# A nanobody against a DUF4326 protein

The target was a DUF4326 domain-containing protein from Streptomycetaceae.

Target sequence: MPVRLRGSRLTAETLSKGCVYVGQGSPYANPFRPGTPSASFPGTSMTAEEAVDLFAATLRGPVGRRYAERFATRLRGLDLVCTCPLDVPCHAGVLLRLANESPLGRPETPGSTHYLEGTTR

Starting nanobody (both chains are numbered sequentially): QLQLVESGGGLVQAGGSMRLSCAASGSSDYYYEGWHRQAPGKQRELVAAIALGLPIYDDSVKGRFTISRDNTKNTVYLQMNSLKVEDTAVYYCARSLDGDDGRMYWGQGTQVTVSS

Structure prediction before any mutation:
Amino acid sequence: MPVRLRGSRLTAETLSKGCVYVGQGSPYANPFRPGTPSASFPGTSMTAEEAVDLFAATLRGPVGRRYAERFATRLRGLDLVCTCPLDVPCHAGVLLRLANESPLGRPETPGSTHYLEGTTR
Amino acid sequence: QLQLVESGGGLVQAGGSMRLSCAASGSSDYYYEGWHRQAPGKQRELVAAIALGLPIYDDSVKGRFTISRDNTKNTVYLQMNSLKVEDTAVYYCARSLDGDDGRMYWGQGTQVTVSS
Repeated sequence: MPVRLRGSRLTAETLSKGCVYVGQGSPYANPFRPGTPSASFPGTSMTAEEAVDLFAATLRGPVGRRYAERFATRLRGLDLVCTCPLDVPCHAGVLLRLANESPLGRPETPGSTHYLEGTTR
Repeated sequence: QLQLVESGGGLVQAGGSMRLSCAASGSSDYYYEGWHRQAPGKQRELVAAIALGLPIYDDSVKGRFTISRDNTKNTVYLQMNSLKVEDTAVYYCARSLDGDDGRMYWGQGTQVTVSS
């Protein structure tokens, strides 16, 4: 299973085959940056989670669909390298799912139909 | 096949402004367009890019540089204001085409020299 790795562009180049750098300065970069003004909640700073959610939402939209298709094809089966700490939400996770799983937004399974009801807001 | 032609570089005084241009022959669809720079003894680094149709800037140039696109001329610009000596580098434009290749195409580079 392809994984998310922490590293730089040089890390990806050193490892060579089987991985690709998806951070800043790559075609796969997330244009939404934590710490900038939030697009969804005026008067607050964008969190890493919001930045990742906006990235995913952009890829599902009318502009993003062709990027999503190409990213999925290009990145399938590859480990994805980004500088983000592995315990922080990162757009590399969105790219992994896009390339190796179903389209963004997973279909429900019979055992999963009610897990949103058990979730706090 | 795709050719990228940079122009606009040269010598400028610190505090000055300069605009770089990157014209492309051929294709009308790109999913990455950017400017990178390489100073002597350093690795090539991102300056600014358009990714997913949105601008990205390195922190070192944010607020001073602006990336823009003129679709009618198939040209991407980098407006550089409040230039500093540390902005001295060879600036390269890069594009990634809409197609199977996914590969990055690079221009030959244009020298920008900022004198104090």

All structures and binding effects described here came from computation, not from experiment.

## CDR1 and the target's Pro27 loop

The CDR1 mutation Y32F lowered predicted affinity relative to the starting design, which remained the template, the best design so far. Tyr32 had rested against the target's Ser26 and Pro27. Without its hydroxyl the complex could not be modelled reliably, hinting that a polar group on the ring mattered.

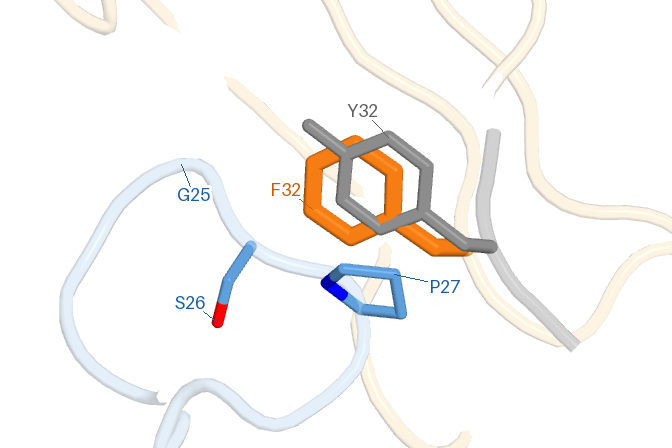
Y32F beside target Gly25, Ser26 and Pro27, with the old side chain gray, the new one orange and target residues blue. Only one of the repeated predictions is pictured each time, with dashes for its possible hydrogen bonds; some don't hold up in repeat predictions, and the text doesn't count them.

Pairing Y32F with G102H in CDR3 also gave lower predicted affinity than the template. Here the phenylalanine kept the contacts with target Ser26 and Pro27. Whereas Gly102 had only grazed target Arg74, histidine lay against the target's Val20, Tyr28, Arg74 and Leu78 and hydrogen-bonded to Tyr28. Binder Asp101 gained a backbone hydrogen bond to Arg74, while binder Leu46 lost contact with target Gly25. The added contacts brought no net benefit.

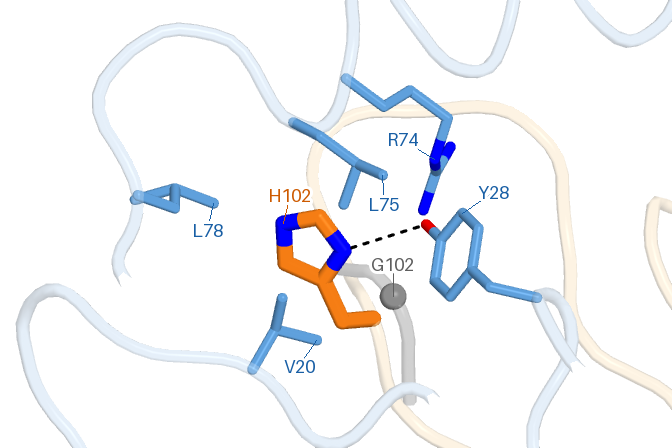
G102H among target Val20, Tyr28, Arg74 and Leu78, with the old binder superimposed on the new pose.

## CDR2 and the flanking loops

With A51T in CDR2, predicted affinity was essentially unchanged, and alanine was retained. It had scarcely reached target Ala29 and Pro31; threonine met Pro31 and hydrogen-bonded to the target's Pro27 backbone. Binder Asp101 gained a backbone hydrogen bond to target Arg74, but the loss of the salt bridge from binder Asp29 to target Arg66 may have offset these gains.

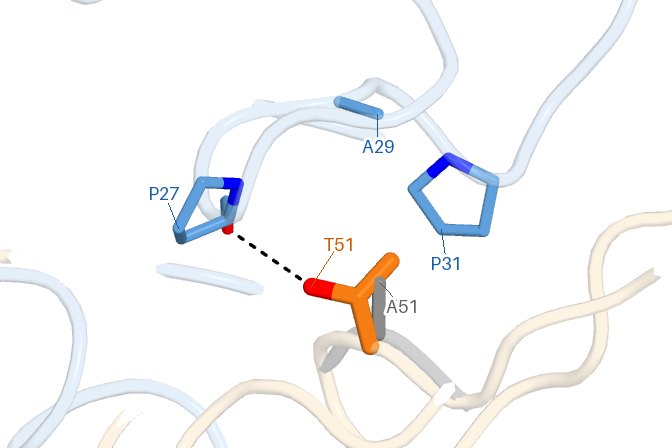
A51T beside target Pro27, Ala29 and Pro31.

The double mutant G53R, D98Y was predicted to bind far worse. Gly53 had sat close to target Tyr67, and Asp98 in CDR3 had formed a salt bridge with target Arg70. No dependable pose emerged. Crowding at position 53, the lost charge pair, or added positive charge near an arginine-rich helix could each have contributed.

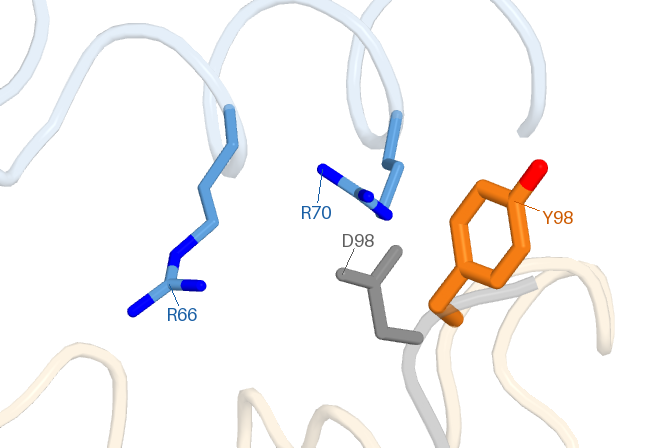
D98Y near target Arg66 and Arg70, with the mutant superimposed on the template's pose.

Predicted affinity fell with Y32S, and the binder's placement became uncertain. Serine kept a hydroxyl but lacked the ring that had covered target Ser26 and Pro27. Together with Y32F, this suggested that the position needed both bulk and polarity.

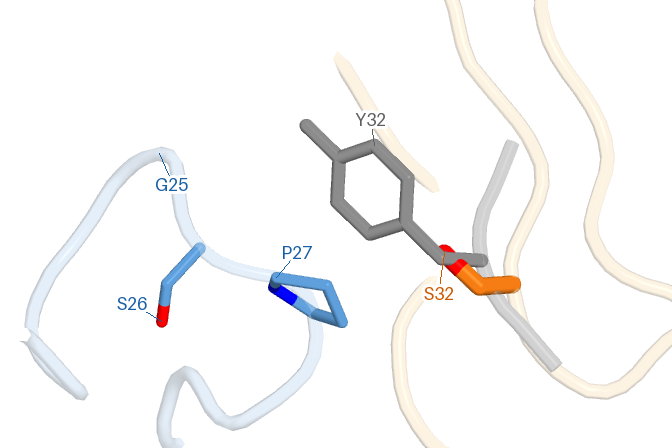
Y32S beside target Gly25, Ser26 and Pro27.

Combining L52H and P55V in CDR2 made predicted affinity fall sharply. Leu52 had occupied a hydrophobic patch formed by the target's Pro31, Phe55, Thr58, Leu59, Tyr67 and Phe71, while binder Pro55 had only brushed Pro31. A polar imidazole probably suited this patch poorly, although the mutant gave no reliable structure and losing the proline might also have loosened the loop.

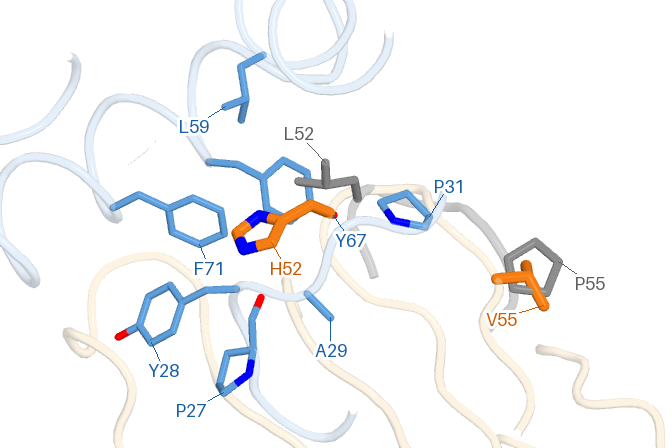
L52H and P55V placed on the template's pose, near target Pro31, Leu59, Tyr67 and Phe71.

The CDR3 mutant G99I was predicted to bind worse. Glycine had made only glancing contact with target Arg70, and the mutant could not be placed with confidence. A branched hydrophobic side chain may have been ill suited to these charged surroundings.

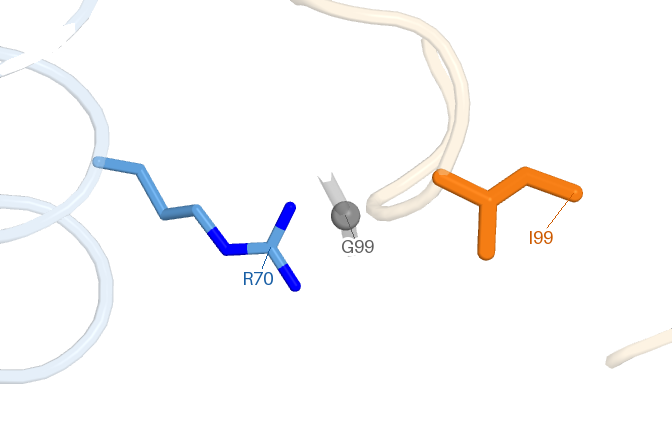
G99I beside target Arg70.

Predicted affinity was far lower for L54V. In CDR2, Leu54 had lain against the target's Pro31 and Phe32. Valine, one carbon smaller, may have failed to reach them, though there was no trustworthy pose to confirm this.

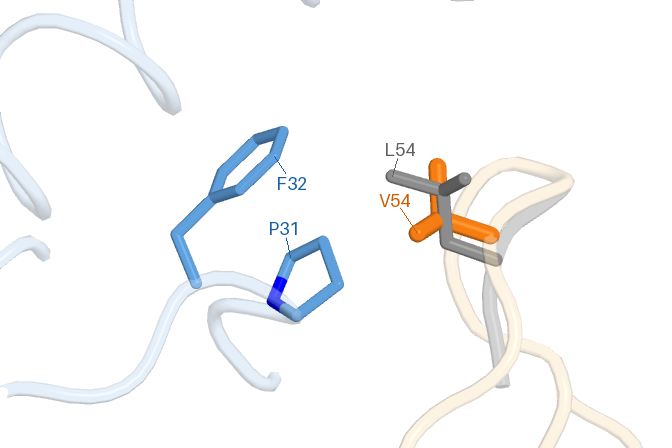
L54V beside target Pro31 and Phe32.

L54I left predicted affinity about the same, and the template kept leucine. Isoleucine preserved the contacts with target Pro31 and Phe32. Because it branches at the same carbon as valine, size rather than branching seemed the likelier requirement.

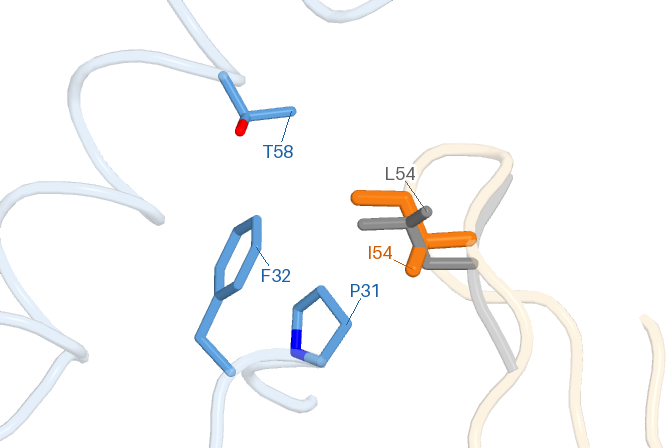
L54I near target Pro31, Phe32 and Thr58.

## Along the target's Arg66 to Arg74 helix

Predicted affinity rose with Y30F in CDR1 and G99D in CDR3, and this mutant became the template. Residue 30 stayed peripheral, shifting from target Tyr67 toward Arg66. In place of glycine's faint contact with target Arg70, Asp99 made a backbone hydrogen bond to target Arg74. Binder Tyr31 gained contact with Arg66 as binder Asp29 lost its salt bridge there. Extra negative charge plausibly suited the arginines, but neither mutation was tested alone.

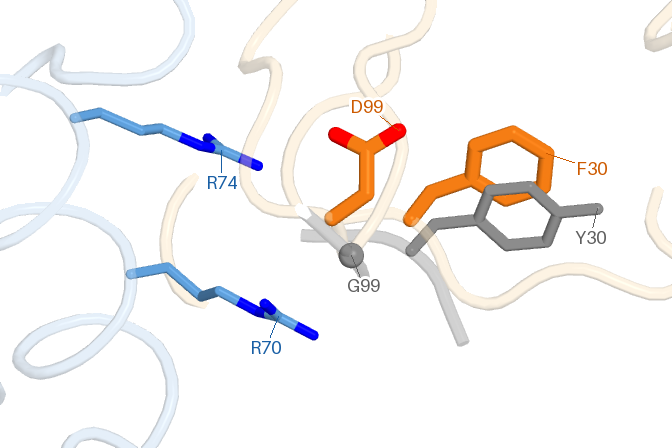
G99D and Y30F, with target Arg70 and Arg74.

On this template, L52Y was predicted to bind much worse. Leucine's fit among target Pro31, Phe55, Tyr67, Phe71 and their neighbours gave way to an uncertain pose. Like histidine, tyrosine brought a rigid, partly polar ring to a site that apparently preferred an aliphatic side chain.

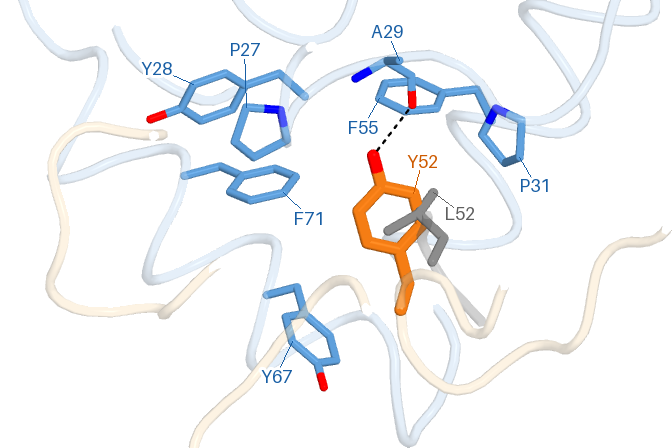
L52Y near target Pro31, Phe55, Tyr67 and Phe71.

The CDR1 mutation Y31L raised predicted affinity and was carried forward. Tyrosine had contacted the target's Arg66, Tyr67 and Arg70 and hydrogen-bonded to the Arg66 backbone. Leucine kept only the packing against Tyr67 and Arg70, so the contacts did not explain the gain.

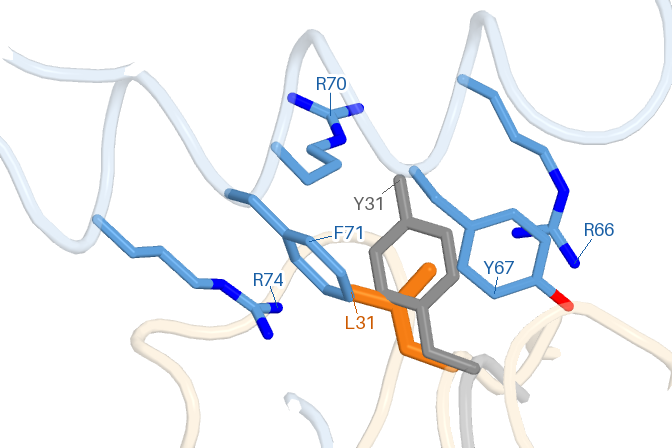
Y31L beside target Arg66, Tyr67, Arg70 and Phe71.

## The base of CDR3 and the edge of CDR2

S96V made no appreciable difference to predicted affinity and was not adopted. Serine and valine both sat against target Pro27, suggesting that this CDR3 contact did not depend on a hydroxyl.

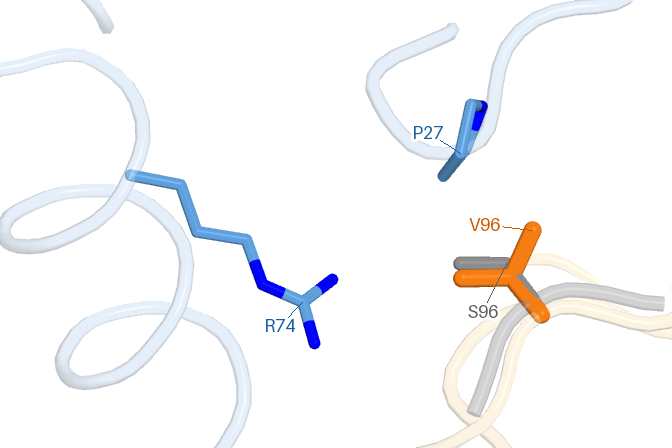
S96V near target Pro27 and Arg74.

The mutant carrying I56N and L97A was predicted to bind better and became the template. Where Ile56 had simply leaned on target Pro31, asparagine hydrogen-bonded to that residue's backbone and to target Arg33. Residue 97 kept its backbone hydrogen bond to target Arg74, binder Asp99 gained a salt bridge to Arg74, and binder Asp100 reached target Thr73. The new polar contacts offered a plausible explanation, but the two mutations' shares could not be separated.

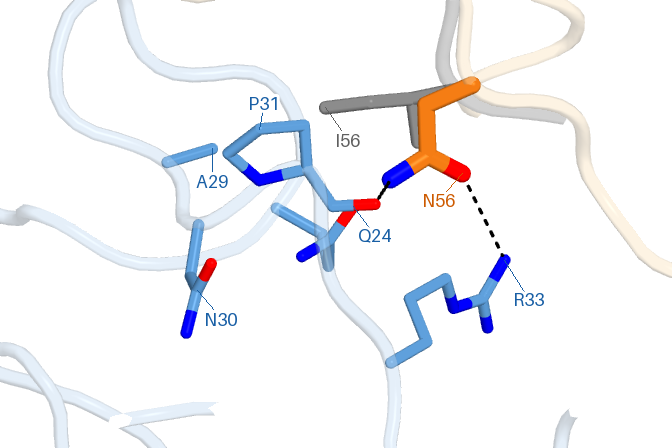
I56N near target Asn30, Pro31 and Arg33.

Predicted affinity held steady with A97P, so Ala97 stayed. The backbone hydrogen bond to target Arg74 persisted with proline, as it had with leucine and alanine, implying that the main chain did the work here.

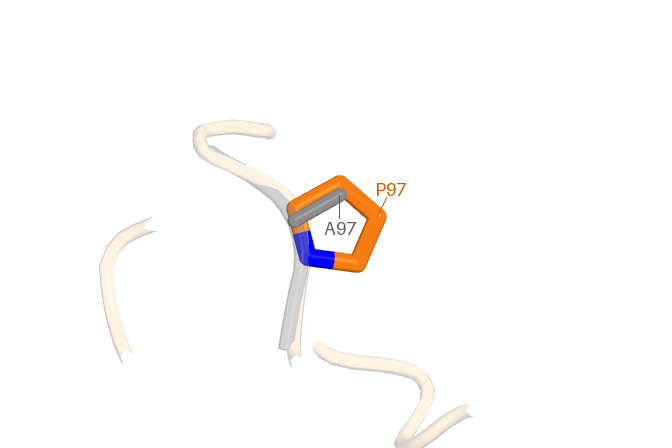
A97P, with no target residue near enough to be drawn.

Together, A51M and N56F lowered predicted affinity. Methionine pressed more closely than alanine on target Ala29 and Pro31, while phenylalanine replaced the hydrogen bonds to target Pro31 and Arg33 with packing alone. Binder Leu46 lost contact with target Gln24, binder Leu54 left Pro31, and binder Asp98 lost a backbone hydrogen bond to target Arg70. The combined bulk may have displaced the binder.

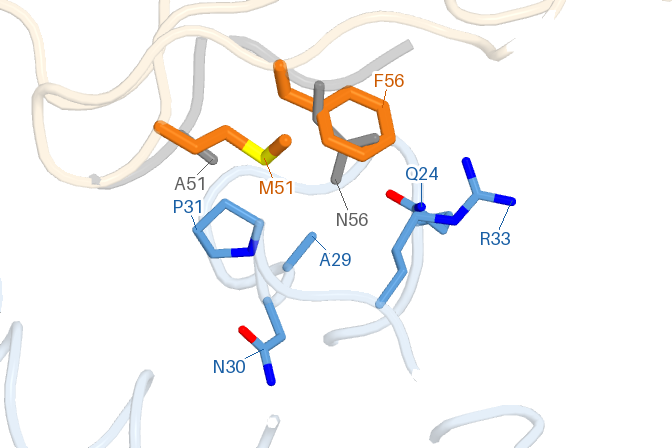
N56F and A51M near target Gln24, Ala29, Pro31 and Arg33.

## CDR1 against target Gly25, Ser26 and Pro27

Predicted affinity fell steeply with F30Y and Y32G. Residue 30 lost a backbone hydrogen bond to target Arg66, and glycine hardly reached Pro27 where Tyr32 had spanned the target's Gly25, Ser26 and Pro27. The binder's His36 and Asp100 lost contact with target Gly25 and Thr73, respectively, and its Asp98 lost the backbone hydrogen bond to target Arg70. Given the Y32S result, removal of the ring was the likelier cause, though it was not isolated.

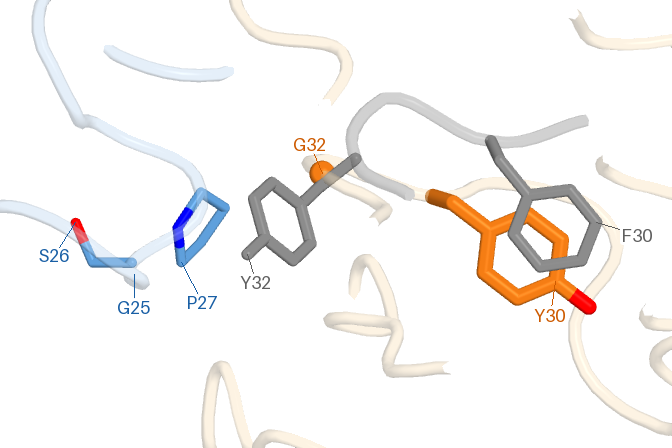
Y32G and F30Y, with target Gly25, Ser26 and Pro27.

For Y32W, predicted affinity was higher, and the mutation was kept. Tryptophan covered target Gly25, Ser26 and Pro27 as tyrosine had, and added a hydrogen bond to the Ser26 backbone. A broad ring with a hydrogen-bond donor apparently outweighed losses elsewhere: the binder's His36 and Leu46 no longer touched Gly25, and its Asp99 lost the salt bridge to target Arg74.

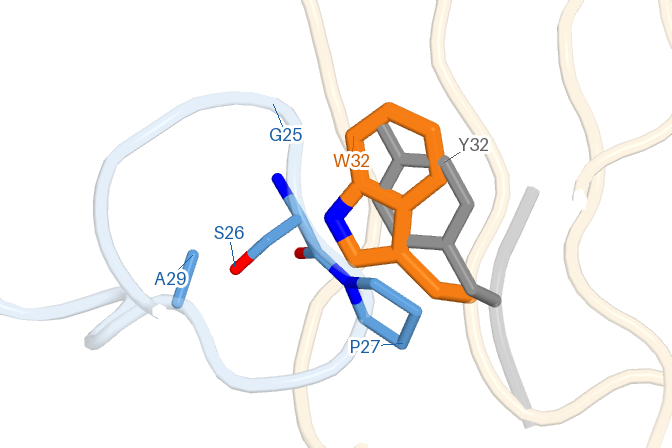
Y32W beside target Gly25, Ser26, Pro27 and Ala29.

## The interface as a whole

The best design carried Y30F, Y31L, Y32W, I56N, L97A and G99D. It was predicted to bind far better than the starting nanobody, through a confidently modelled interface.

Final sequence: QLQLVESGGGLVQAGGSMRLSCAASGSSDFLWEGWHRQAPGKQRELVAAIALGLPNYDDSVKGRFTISRDNTKNTVYLQMNSLKVEDTAVYYCARSADDDDGRMYWGQGTQVTVSS

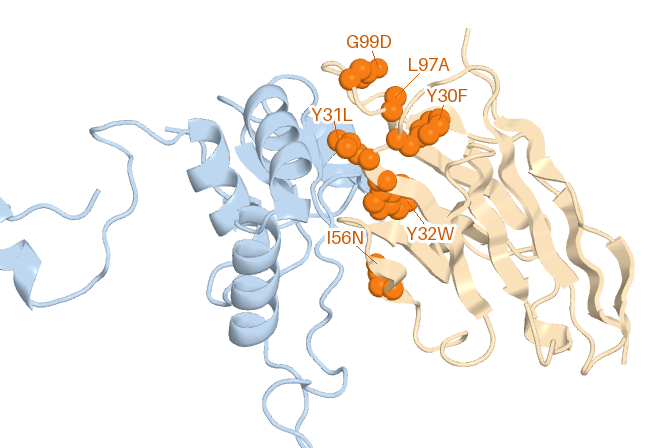
The final complex, with the target pale blue, the binder pale orange and side chains that differ from the start as orange spheres.

The predictions favored an aliphatic centre on the binder: Leu52 in the patch around target Phe55, Tyr67 and Phe71, leucine or isoleucine at 54 against target Pro31 and Phe32, and Leu31 against target Tyr67 and Arg70. Over the target's Pro27 loop they favored a large aromatic residue able to donate a hydrogen bond at binder position 32, with tryptophan the best of those tried.

Around this centre, the preferred designs were polar. Binder Asn56 hydrogen-bonded to target Arg33, and the binder's Asp98, Asp99 and Asp100 faced target Arg66, Arg70 and Arg74, although support for these choices came mostly from paired mutations. Binder positions 96 and 97 tolerated the substitutions tried.

The predictions disfavored polar rings at binder position 52, a smaller side chain at 54, loss of either the ring or its polar group at 32, and isoleucine at 99. Double mutants that added bulk at 53 and 98, or at 51 and 56, were also disfavored, and extra contacts alone were no guarantee of higher predicted affinity.